# Mutating an antibody Fv against a cupin domain protein

The target is a cupin domain protein from Alphaproteobacteria.

Target sequence: MKKLLTAVCAAALLSSPVLADAHKDDHIVFLGEVAWQDVIPGVQLALGWGGPAAGDDIWLLRMAPGVGIPSHAHTNDYWGLTIQGTWVHVHEDGSETATTAGDYAFVEGGVFHADRCDGEVVCIGLLDFDGERDAIFPE

Starting Fv: VH: QVQLVQSGAEVKKPGASVKVSCKAFGYTFTRHSIHWVRQAPGQGLEWVGWIVPYDGNTNYAQKFQGRVTMTRDTSISTAYMELSRLRSDDTAVYYCARHNHKIWAFDIWGQGTMVTVSS VL: DIQMTQSPSSVSASVGDRVTIACRASESVYKFLNWYQQRPGKAPQLLIYAASSLQSGVPSRFSGSGSGTDFTLTINSLQPEDFATYYCQQGDGLTATFGGGTKLEIK

Co-folded model of the target and the binder:
Amino acid sequence: MKKLLTAVCAAALLSSPVLADAHKDDHIVFLGEVAWQDVIPGVQLALGWGGPAAGDDIWLLRMAPGVGIPSHAHTNDYWGLTIQGTWVHVHEDGSETATTAGDYAFVEGGVFHADRCDGEVVCIGLLDFDGERDAIFPE
Amino acid sequence: QVQLVQSGAEVKKPGASVKVSCKAFGYTFTRHSIHWVRQAPGQGLEWVGWIVPYDGNTNYAQKFQGRVTMTRDTSISTAYMELSRLRSDDTAVYYCARHNHKIWAFDIWGQGTMVTVSS
Amino acid sequence: DIQMTQSPSSVSASVGDRVTIACRASESVYKFLNWYQQRPGKAPQLLIYAASSLQSGVPSRFSGSGSGTDFTLTINSLQPEDFATYYCQQGDGLTATFGGGTKLEIK
Repeated sequence: MKKLLTAVCAAALLSSPVLADAHKDDHIVFLGEVAWQDVIPGVQLALGWGGPAAGDDIWLLRMAPGVGIPSHAHTNDYWGLTIQGTWVHVHEDGSETATTAGDYAFVEGGVFHADRCDGEVVCIGLLDFDGERDAIFPE
Repeated sequence: QVQLVQSGAEVKKPGASVKVSCKAFGYTFTRHSIHWVRQAPGQGLEWVGWIVPYDGNTNYAQKFQGRVTMTRDTSISTAYMELSRLRSDDTAVYYCARHNHKIWAFDIWGQGTMVTVSS
Repeated sequence: DIQMTQSPSSVSASVGDRVTIACRASESVYKFLNWYQQRPGKAPQLLIYAASSLQSGVPSRFSGSGSGTDFTLTINSLQPEDFATYYCQQGDGLTATFGGGTKLEIK
């Protein structure tokens, strides 16, 4: 659980004057080269873009089939794009919405939800946060 | 019906290695992580590490780093734990357990494998 | 690593008694705290997950409570089969930590 709360990437280490870094040249992310870091068994995150200087975070999520993330919320909103697999969004009321490659979802900050990878294919998603990524667990 | 069945007891000399097996029945082996937990005689439970059967990814307790290797064979739904350079204080019952991702708990345990290390 | 402190280490009680076992985490684990029962010579068995949820088949005389750092297992009206060792357990996402155990003995 603590690894889900911790931003692993030290994007702050790349913090330069906001104006200088806010307009970086092309930034290309190759999925085969991202630095995946375990946060729980079967779930990894990689920072694609961002940190404090950028004001936004783009994260990549990888989940093994059958694995999920328990109920949590984020401080900031995000748009989630499914790149691969069947990424199931479990809503606060317990209803479920499955997404596949090309589908995207808006997840409101402050609202508790869970995530699961269904099917037989590794789930890969992109999470475009309006701000920094965190995780908040129910009390 | 859901169960984990472990290999039988082992007696080893100091410096040897032991490999314990854990076969899963009644559920999809690749859908949950397998954790290994040991218990020395008269002592409490000590976590050794986990393996994700889907891709073979592992994480070990710092105490065992460099001496333990966890593997699996998905074709026979079996996880393995190998412990090398055995010492007398490695004498323990070694359990495998399924970590159920829905409830975040060890809901199924193997019967345990006694490993005795004696000179 | 999160340290789990379990108390008492042992307790003597009679059939029909109420027993309370405490578990304290060195930092918040929210509700991610589990309880296991281990009878002599047997593997542990899951009793309670998520601090207070009873595993299927567990009698209602068992209850758990707490969140954050302080947790309690309560056994109401002890039965002969309840004399065992009890462990609390927490995972920090990547590791698992057990309390030292509480041995419940017949008085």

All structures and binding effects described here are computed rather than measured.

## Trial 1: L:Glu27→Asp

The prefixes H: and L: mark the binder's heavy and light chains, each numbered sequentially, and unprefixed residues belong to the target. The starting Fv serves as the reference, meaning the best design so far.

Consider L:Glu27→Asp, which shortens an acidic CDR-L1 side chain that has no lasting contact with the target. It is predicted to leave binding essentially alone. The aspartate makes no consistent contact either and keeps the same charge, which probably explains the indifference. The reference stands.

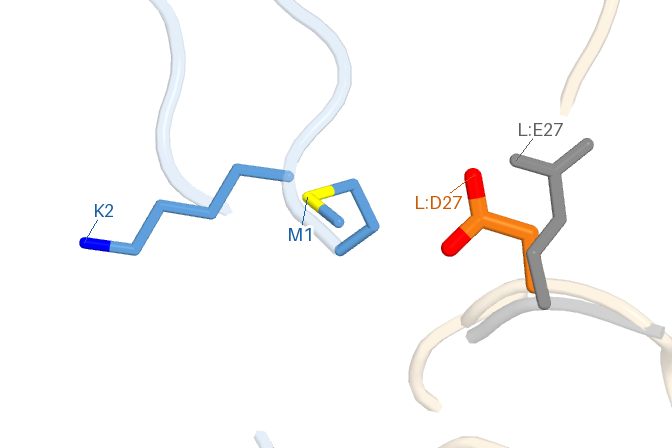
L:Glu27→Asp, with the old side chain in gray, the new one in orange, and target residues Met1 and Lys2 in blue. Each close-up shows one of several predicted models, with close polar atoms joined by dashes; the text follows the consensus of the predictions, so the two can differ.

## Trial 2: L:Gly93→Arg

L:Gly93, in CDR-L3, just grazes Val39, Ile40 and Pro41. The predicted effect of an arginine here is strongly unfavorable to binding.

The variant cannot be placed reliably on the target, so its contacts are unknown. A long, charged side chain may find no room beside this nonpolar stretch, or the loop may need the backbone freedom of glycine. The mutation is discarded.

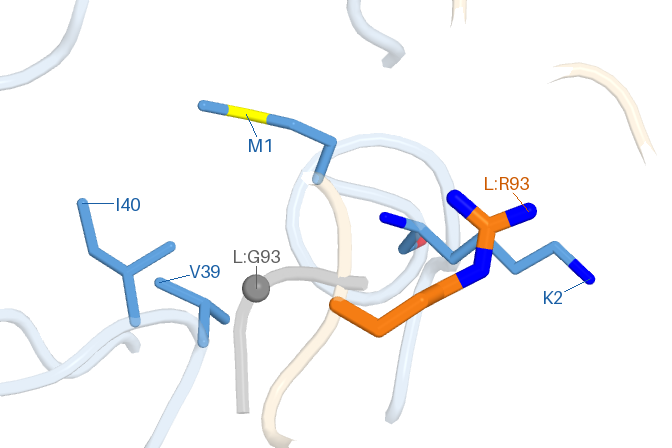
L:Gly93→Arg, overlaid on the reference pose, with target residues Met1, Lys2, Val39 and Ile40.

## Trial 3: L:Lys31→Arg + L:Phe32→Leu

Here two neighboring CDR-L1 mutations are examined. In the reference, L:Lys31 rests against Glu139, while L:Phe32 meets Pro70 and Phe137. Predicted binding is greatly diminished by the pair.

No trustworthy arrangement of the complex emerges. Leucine may be a poor substitute for a flat ring lying against proline and phenylalanine, but this trial cannot separate the two mutations. The reference is unchanged.

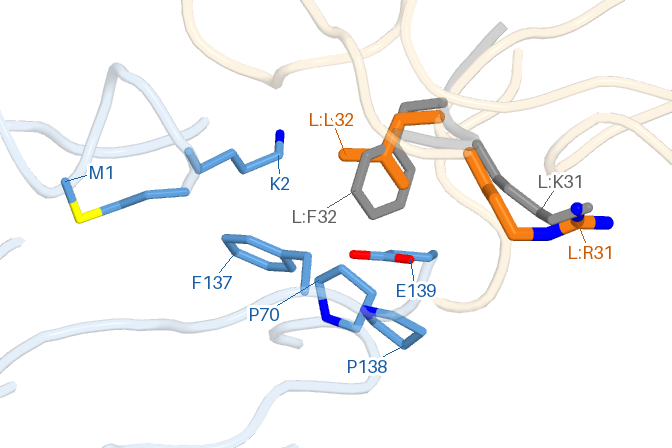
L:Lys31→Arg + L:Phe32→Leu, with target residues including Pro70, Phe137, Pro138 and Glu139.

## Trial 4: L:Asp92→Leu

L:Asp92, in CDR-L3, makes only glancing contact with Lys3. Bearing leucine instead, the binder is predicted to hold the target more strongly.

L:Leu92 settles against Phe137. The likely benefit is that a carboxylate, which is costly to bury, gives way to a hydrocarbon side chain able to cover an aromatic ring. This variant becomes the reference.

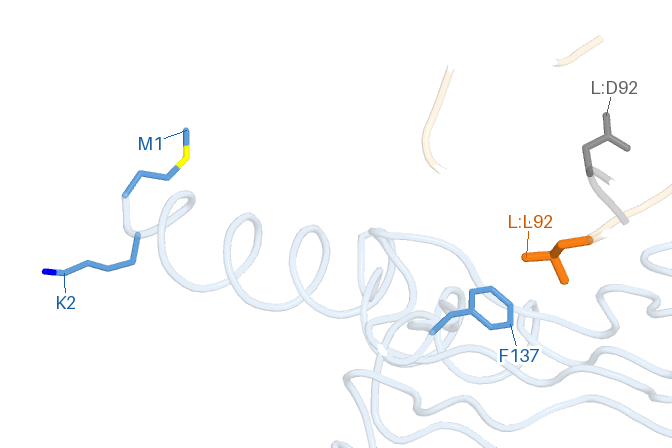
L:Asp92→Leu, with target residues Met1, Lys2 and Phe137.

## Trial 5: L:Lys31→Arg + L:Leu92→Phe

L:Lys31 lies against Glu139, and the newly installed L:Leu92 against Phe137. Placing arginine and phenylalanine at these respective positions favors binding in the prediction.

L:Arg31 reaches Pro138 as well as Glu139, L:Phe92 stays with Phe137, and the framework residue L:Ser67 now touches Glu139. Contact between aromatic rings and the longer reach of arginine could both help, though neither mutation can be credited alone. The presence of L:Arg31 in an improved design also suggests that L:Phe32→Leu is the main liability in trial 3. Both new mutations enter the reference.

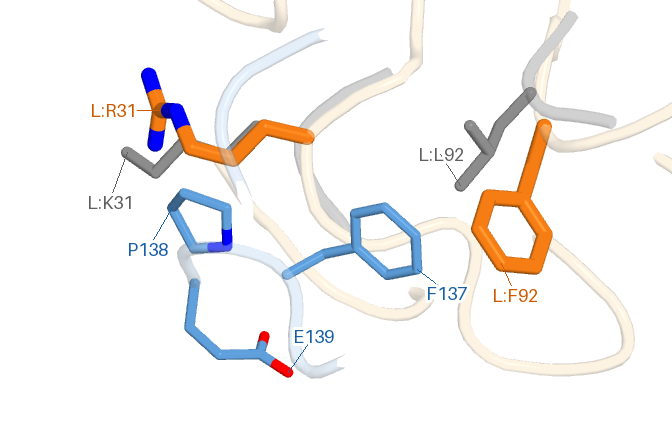
L:Lys31→Arg + L:Leu92→Phe, with target residues Phe137, Pro138 and Glu139.

## Trial 6: H:Arg31→Gln

In CDR-H1, H:Arg31 leans on Gly66 and forms a hydrogen bond to the backbone of Gly119. Consider its replacement by glutamine, which leaves computed binding about where it was.

H:Gln31 retains the Gly66 contact but loses the hydrogen bond. That bond apparently adds little, perhaps because water can satisfy the same groups. The reference keeps arginine.

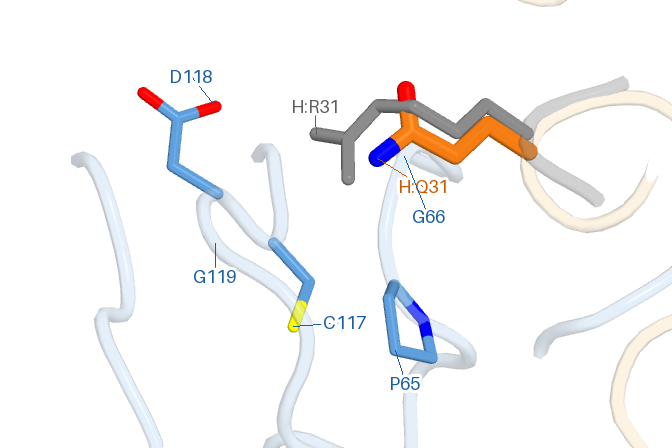
H:Arg31→Gln, with target residues Pro65, Gly66, Cys117, Asp118 and Gly119.

## Trial 7: L:Ser28→Trp

L:Ser28 is a small CDR-L1 residue that only brushes Glu139. The modelled effect of tryptophan at this position is a large loss of binding.

L:Trp28 contacts Phe137, L:Tyr30 gains packing and a backbone hydrogen bond with Pro138, and L:Ser67 loses Glu139. These contacts do not explain so large a decline. The bulky indole may strain the loop or crowd its neighbors, a reminder that added contacts need not improve a design. Serine stays.

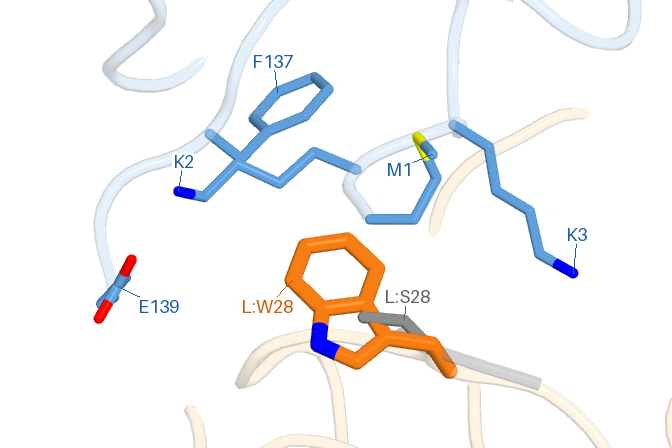
L:Ser28→Trp, with target residues Met1, Lys2, Lys3, Phe137 and Glu139.

## Trial 8: H:Tyr54→Ile

Here isoleucine is examined in place of the CDR-H2 tyrosine that covers Ala64, Pro65 and Val122. Predicted binding is diminished by it.

H:Ile54 keeps only Pro65, and a new salt bridge between H:Arg31 and Glu120 does not make up the difference. The shorter, branched side chain probably cannot span this nonpolar patch as the ring does. The reference retains tyrosine.

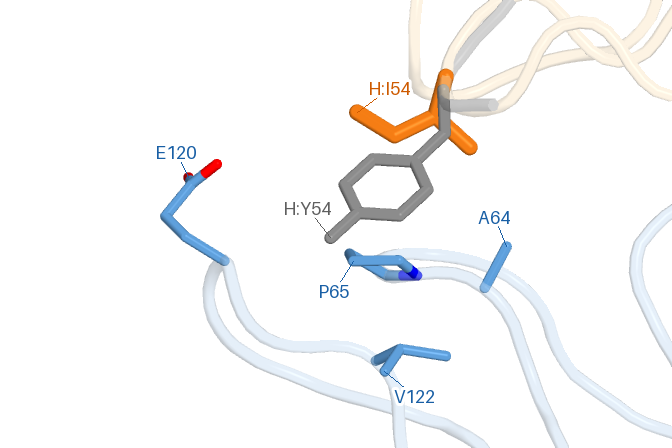
H:Tyr54→Ile, with target residues Ala64, Pro65, Glu120 and Val122.

## Trial 9: H:Arg31→Asn + L:Leu94→Ile

H:Arg31 engages Gly66 and the Gly119 backbone, while L:Leu94, in CDR-L3, lies along the strand residues Asp38, Val39 and Ile40. Bearing both substitutions, the binder is expected to bind with roughly unchanged strength.

H:Asn31 keeps Gly66 without the hydrogen bond, as glutamine does. L:Ile94 meets the same residues as leucine, suggesting that the strand accepts either aliphatic shape. Neither mutation is carried forward.

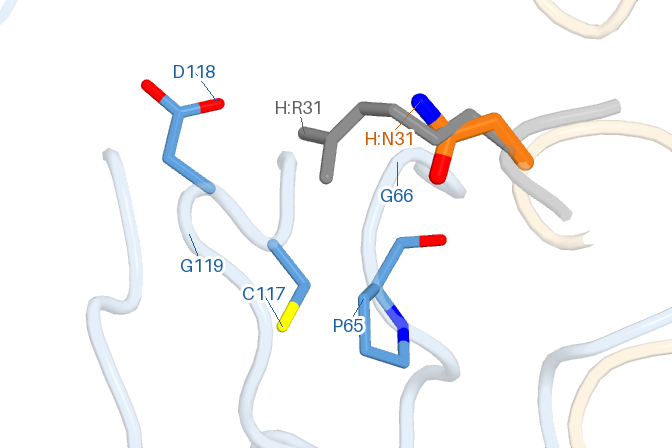
H:Arg31→Asn, with target residues Pro65, Gly66, Cys117, Asp118 and Gly119.

## Trial 10: H:His101→Asn + L:Tyr30→Ser

In the reference, H:His101 of CDR-H3 sits against Pro41 and Val67, and L:Tyr30 of CDR-L1 against Phe137. Together, the two smaller replacements have a broadly neutral influence on predicted binding.

H:Asn101 keeps Val67, gives up Pro41 and hydrogen-bonds to the Gly66 backbone. L:Ser30 trades Phe137 for a hydrogen bond to the Pro138 backbone. Polar bonds may offset the lost packing, or the two mutations may have opposing effects. The reference remains as it is.

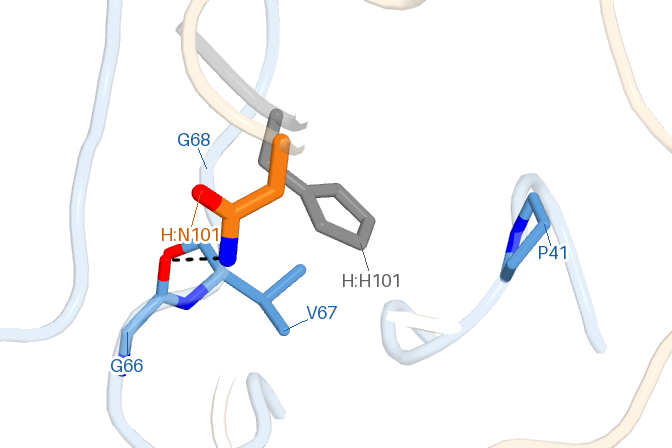
H:His101→Asn, with target residues Pro41, Gly66, Val67 and Gly68.

## Trial 11: H:His101→Phe + H:Trp104→Phe

Within CDR-H3, H:His101 touches Pro41 and Val67, and H:Trp104 touches Ile40 and Pro70. Consider phenylalanine at both positions, which makes little difference to modelled binding.

H:Phe101 preserves the contacts of histidine. H:Phe104 leaves Ile40 and lies along Gly68, Ile69 and Pro70, so the smaller ring may find comparable packing on a slightly different surface. The pair is not adopted.

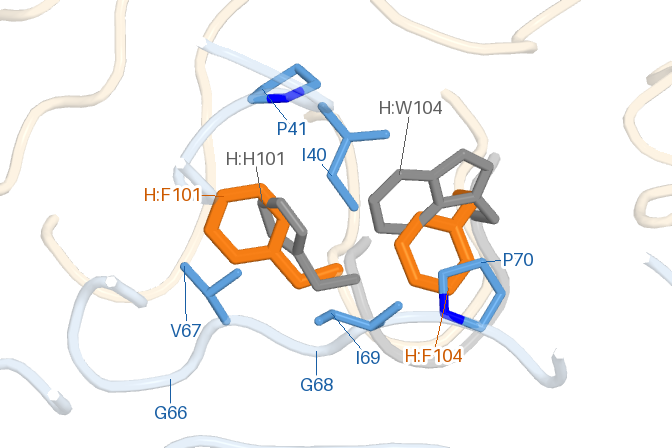
H:His101→Phe + H:Trp104→Phe, with target residues Ile40, Pro41 and Gly66 through Pro70.

## Trial 12: H:Arg31→Ile

This mutation puts a nonpolar side chain where arginine contacts Gly66 and bonds to the Gly119 backbone. Its computed effect on binding is close to null.

H:Ile31 still meets Gly66 but cannot form the side-chain hydrogen bond. Since glutamine, asparagine and isoleucine all appear tolerated, the position seems to require neither charge nor polarity. The reference again keeps arginine.

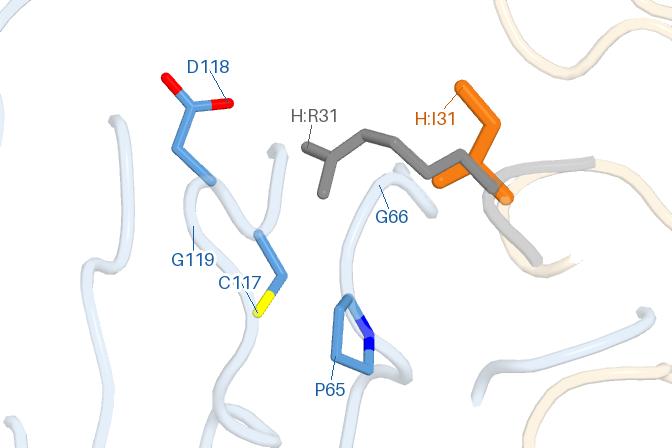
H:Arg31→Ile, with target residues Pro65, Gly66, Cys117, Asp118 and Gly119.

## Trial 13: H:Ser33→Val

Here valine is examined in place of a CDR-H1 serine that scarcely reaches Pro41. Predicted binding is enhanced by it.

H:Val33 rests against Pro41, while H:Val52 loses its contact with that proline and L:Ser67 no longer packs against Glu139. The methyl groups of valine probably suit the nonpolar proline ring better than a hydroxyl does, enough to outweigh those losses. This variant becomes the reference.

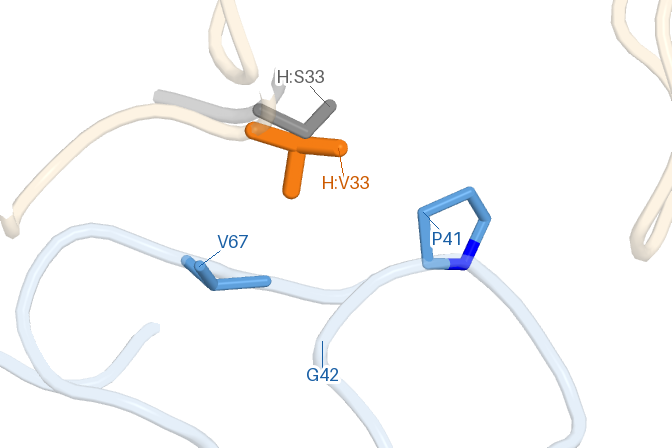
H:Ser33→Val, with target residues Pro41, Gly42 and Val67.

## Trial 14: H:His35→Leu + L:Tyr30→Val

H:His35, in CDR-H1, makes marginal contact with Pro41, and L:Tyr30 now spans Phe137 and Glu139. Bearing both substitutions, the binder is predicted to bind far less strongly.

H:Leu35 has no persistent target contact, and L:Val30 keeps Phe137 but loses Glu139. These modest changes hardly account for the size of the effect. Because the tyrosine can be replaced in trial 10, one possibility is that H:His35 supports the shape of the binding site. Another is that a β-branched residue distorts CDR-L1. The trial cannot distinguish them, and both mutations are discarded.

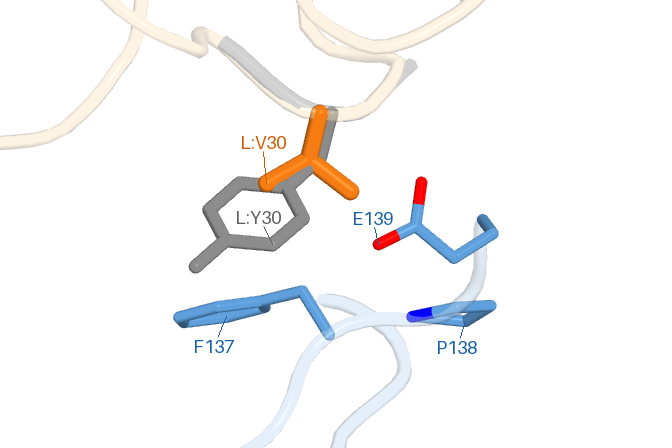
L:Tyr30→Val, with target residues Phe137, Pro138 and Glu139.

## The final design: H:Ser33→Val + L:Lys31→Arg + L:Asp92→Phe

The best design overall is the variant from trial 13. It ranks far above the start in predicted binding, and its interface is modelled with confidence.

Final Fv: VH: QVQLVQSGAEVKKPGASVKVSCKAFGYTFTRHVIHWVRQAPGQGLEWVGWIVPYDGNTNYAQKFQGRVTMTRDTSISTAYMELSRLRSDDTAVYYCARHNHKIWAFDIWGQGTMVTVSS VL: DIQMTQSPSSVSASVGDRVTIACRASESVYRFLNWYQQRPGKAPQLLIYAASSLQSGVPSRFSGSGSGTDFTLTINSLQPEDFATYYCQQGFGLTATFGGGTKLEIK

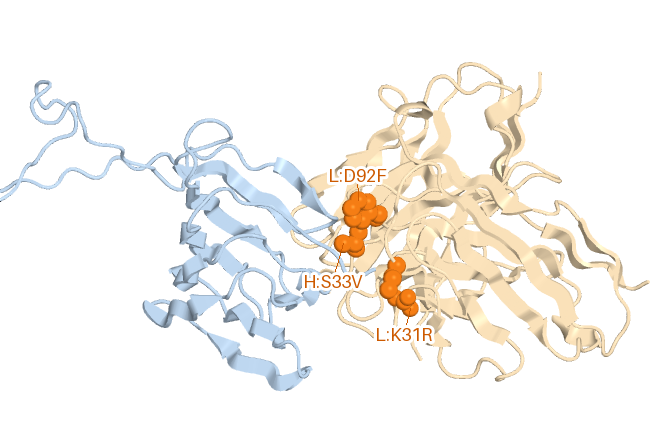
The final complex, with the target in pale blue, the binder in pale orange, and the side chains that differ from the start as orange spheres.

## What this target wants from a binder

The predictions favor nonpolar cover for Phe137. L:Tyr30, L:Phe32 and L:Phe92 gather around it, and a hydrophobic residue at L:92 is preferred to aspartate. Nearby, L:Arg31 touches Glu139 and L:Ser67 hydrogen-bonds to it.

From Asp38 to Gly42, the predictions favor closely fitting hydrophobic groups: H:Val33 and H:Trp50 on Pro41, H:Val52 on Gly42, and leucine or isoleucine at L:94 along the strand. An aromatic ring at H:54 suits Ala64, Pro65 and Val122, while another at H:104 covers Pro70. Histidine, asparagine and phenylalanine at H:101 all maintain contact with Val67, and H:31 is similarly permissive. The final model also has a salt bridge from H:Asp55 to Arg62 and a hydrogen bond from H:Asn57 to Asp38, although no trial tests their value.

The predictions disfavor arginine at L:93 and tryptophan at L:28, where small residues appear safer, as well as isoleucine at H:54. They also argue for caution with L:Phe32→Leu, H:His35→Leu and L:Tyr30→Val, each seen only within an unfavorable pair.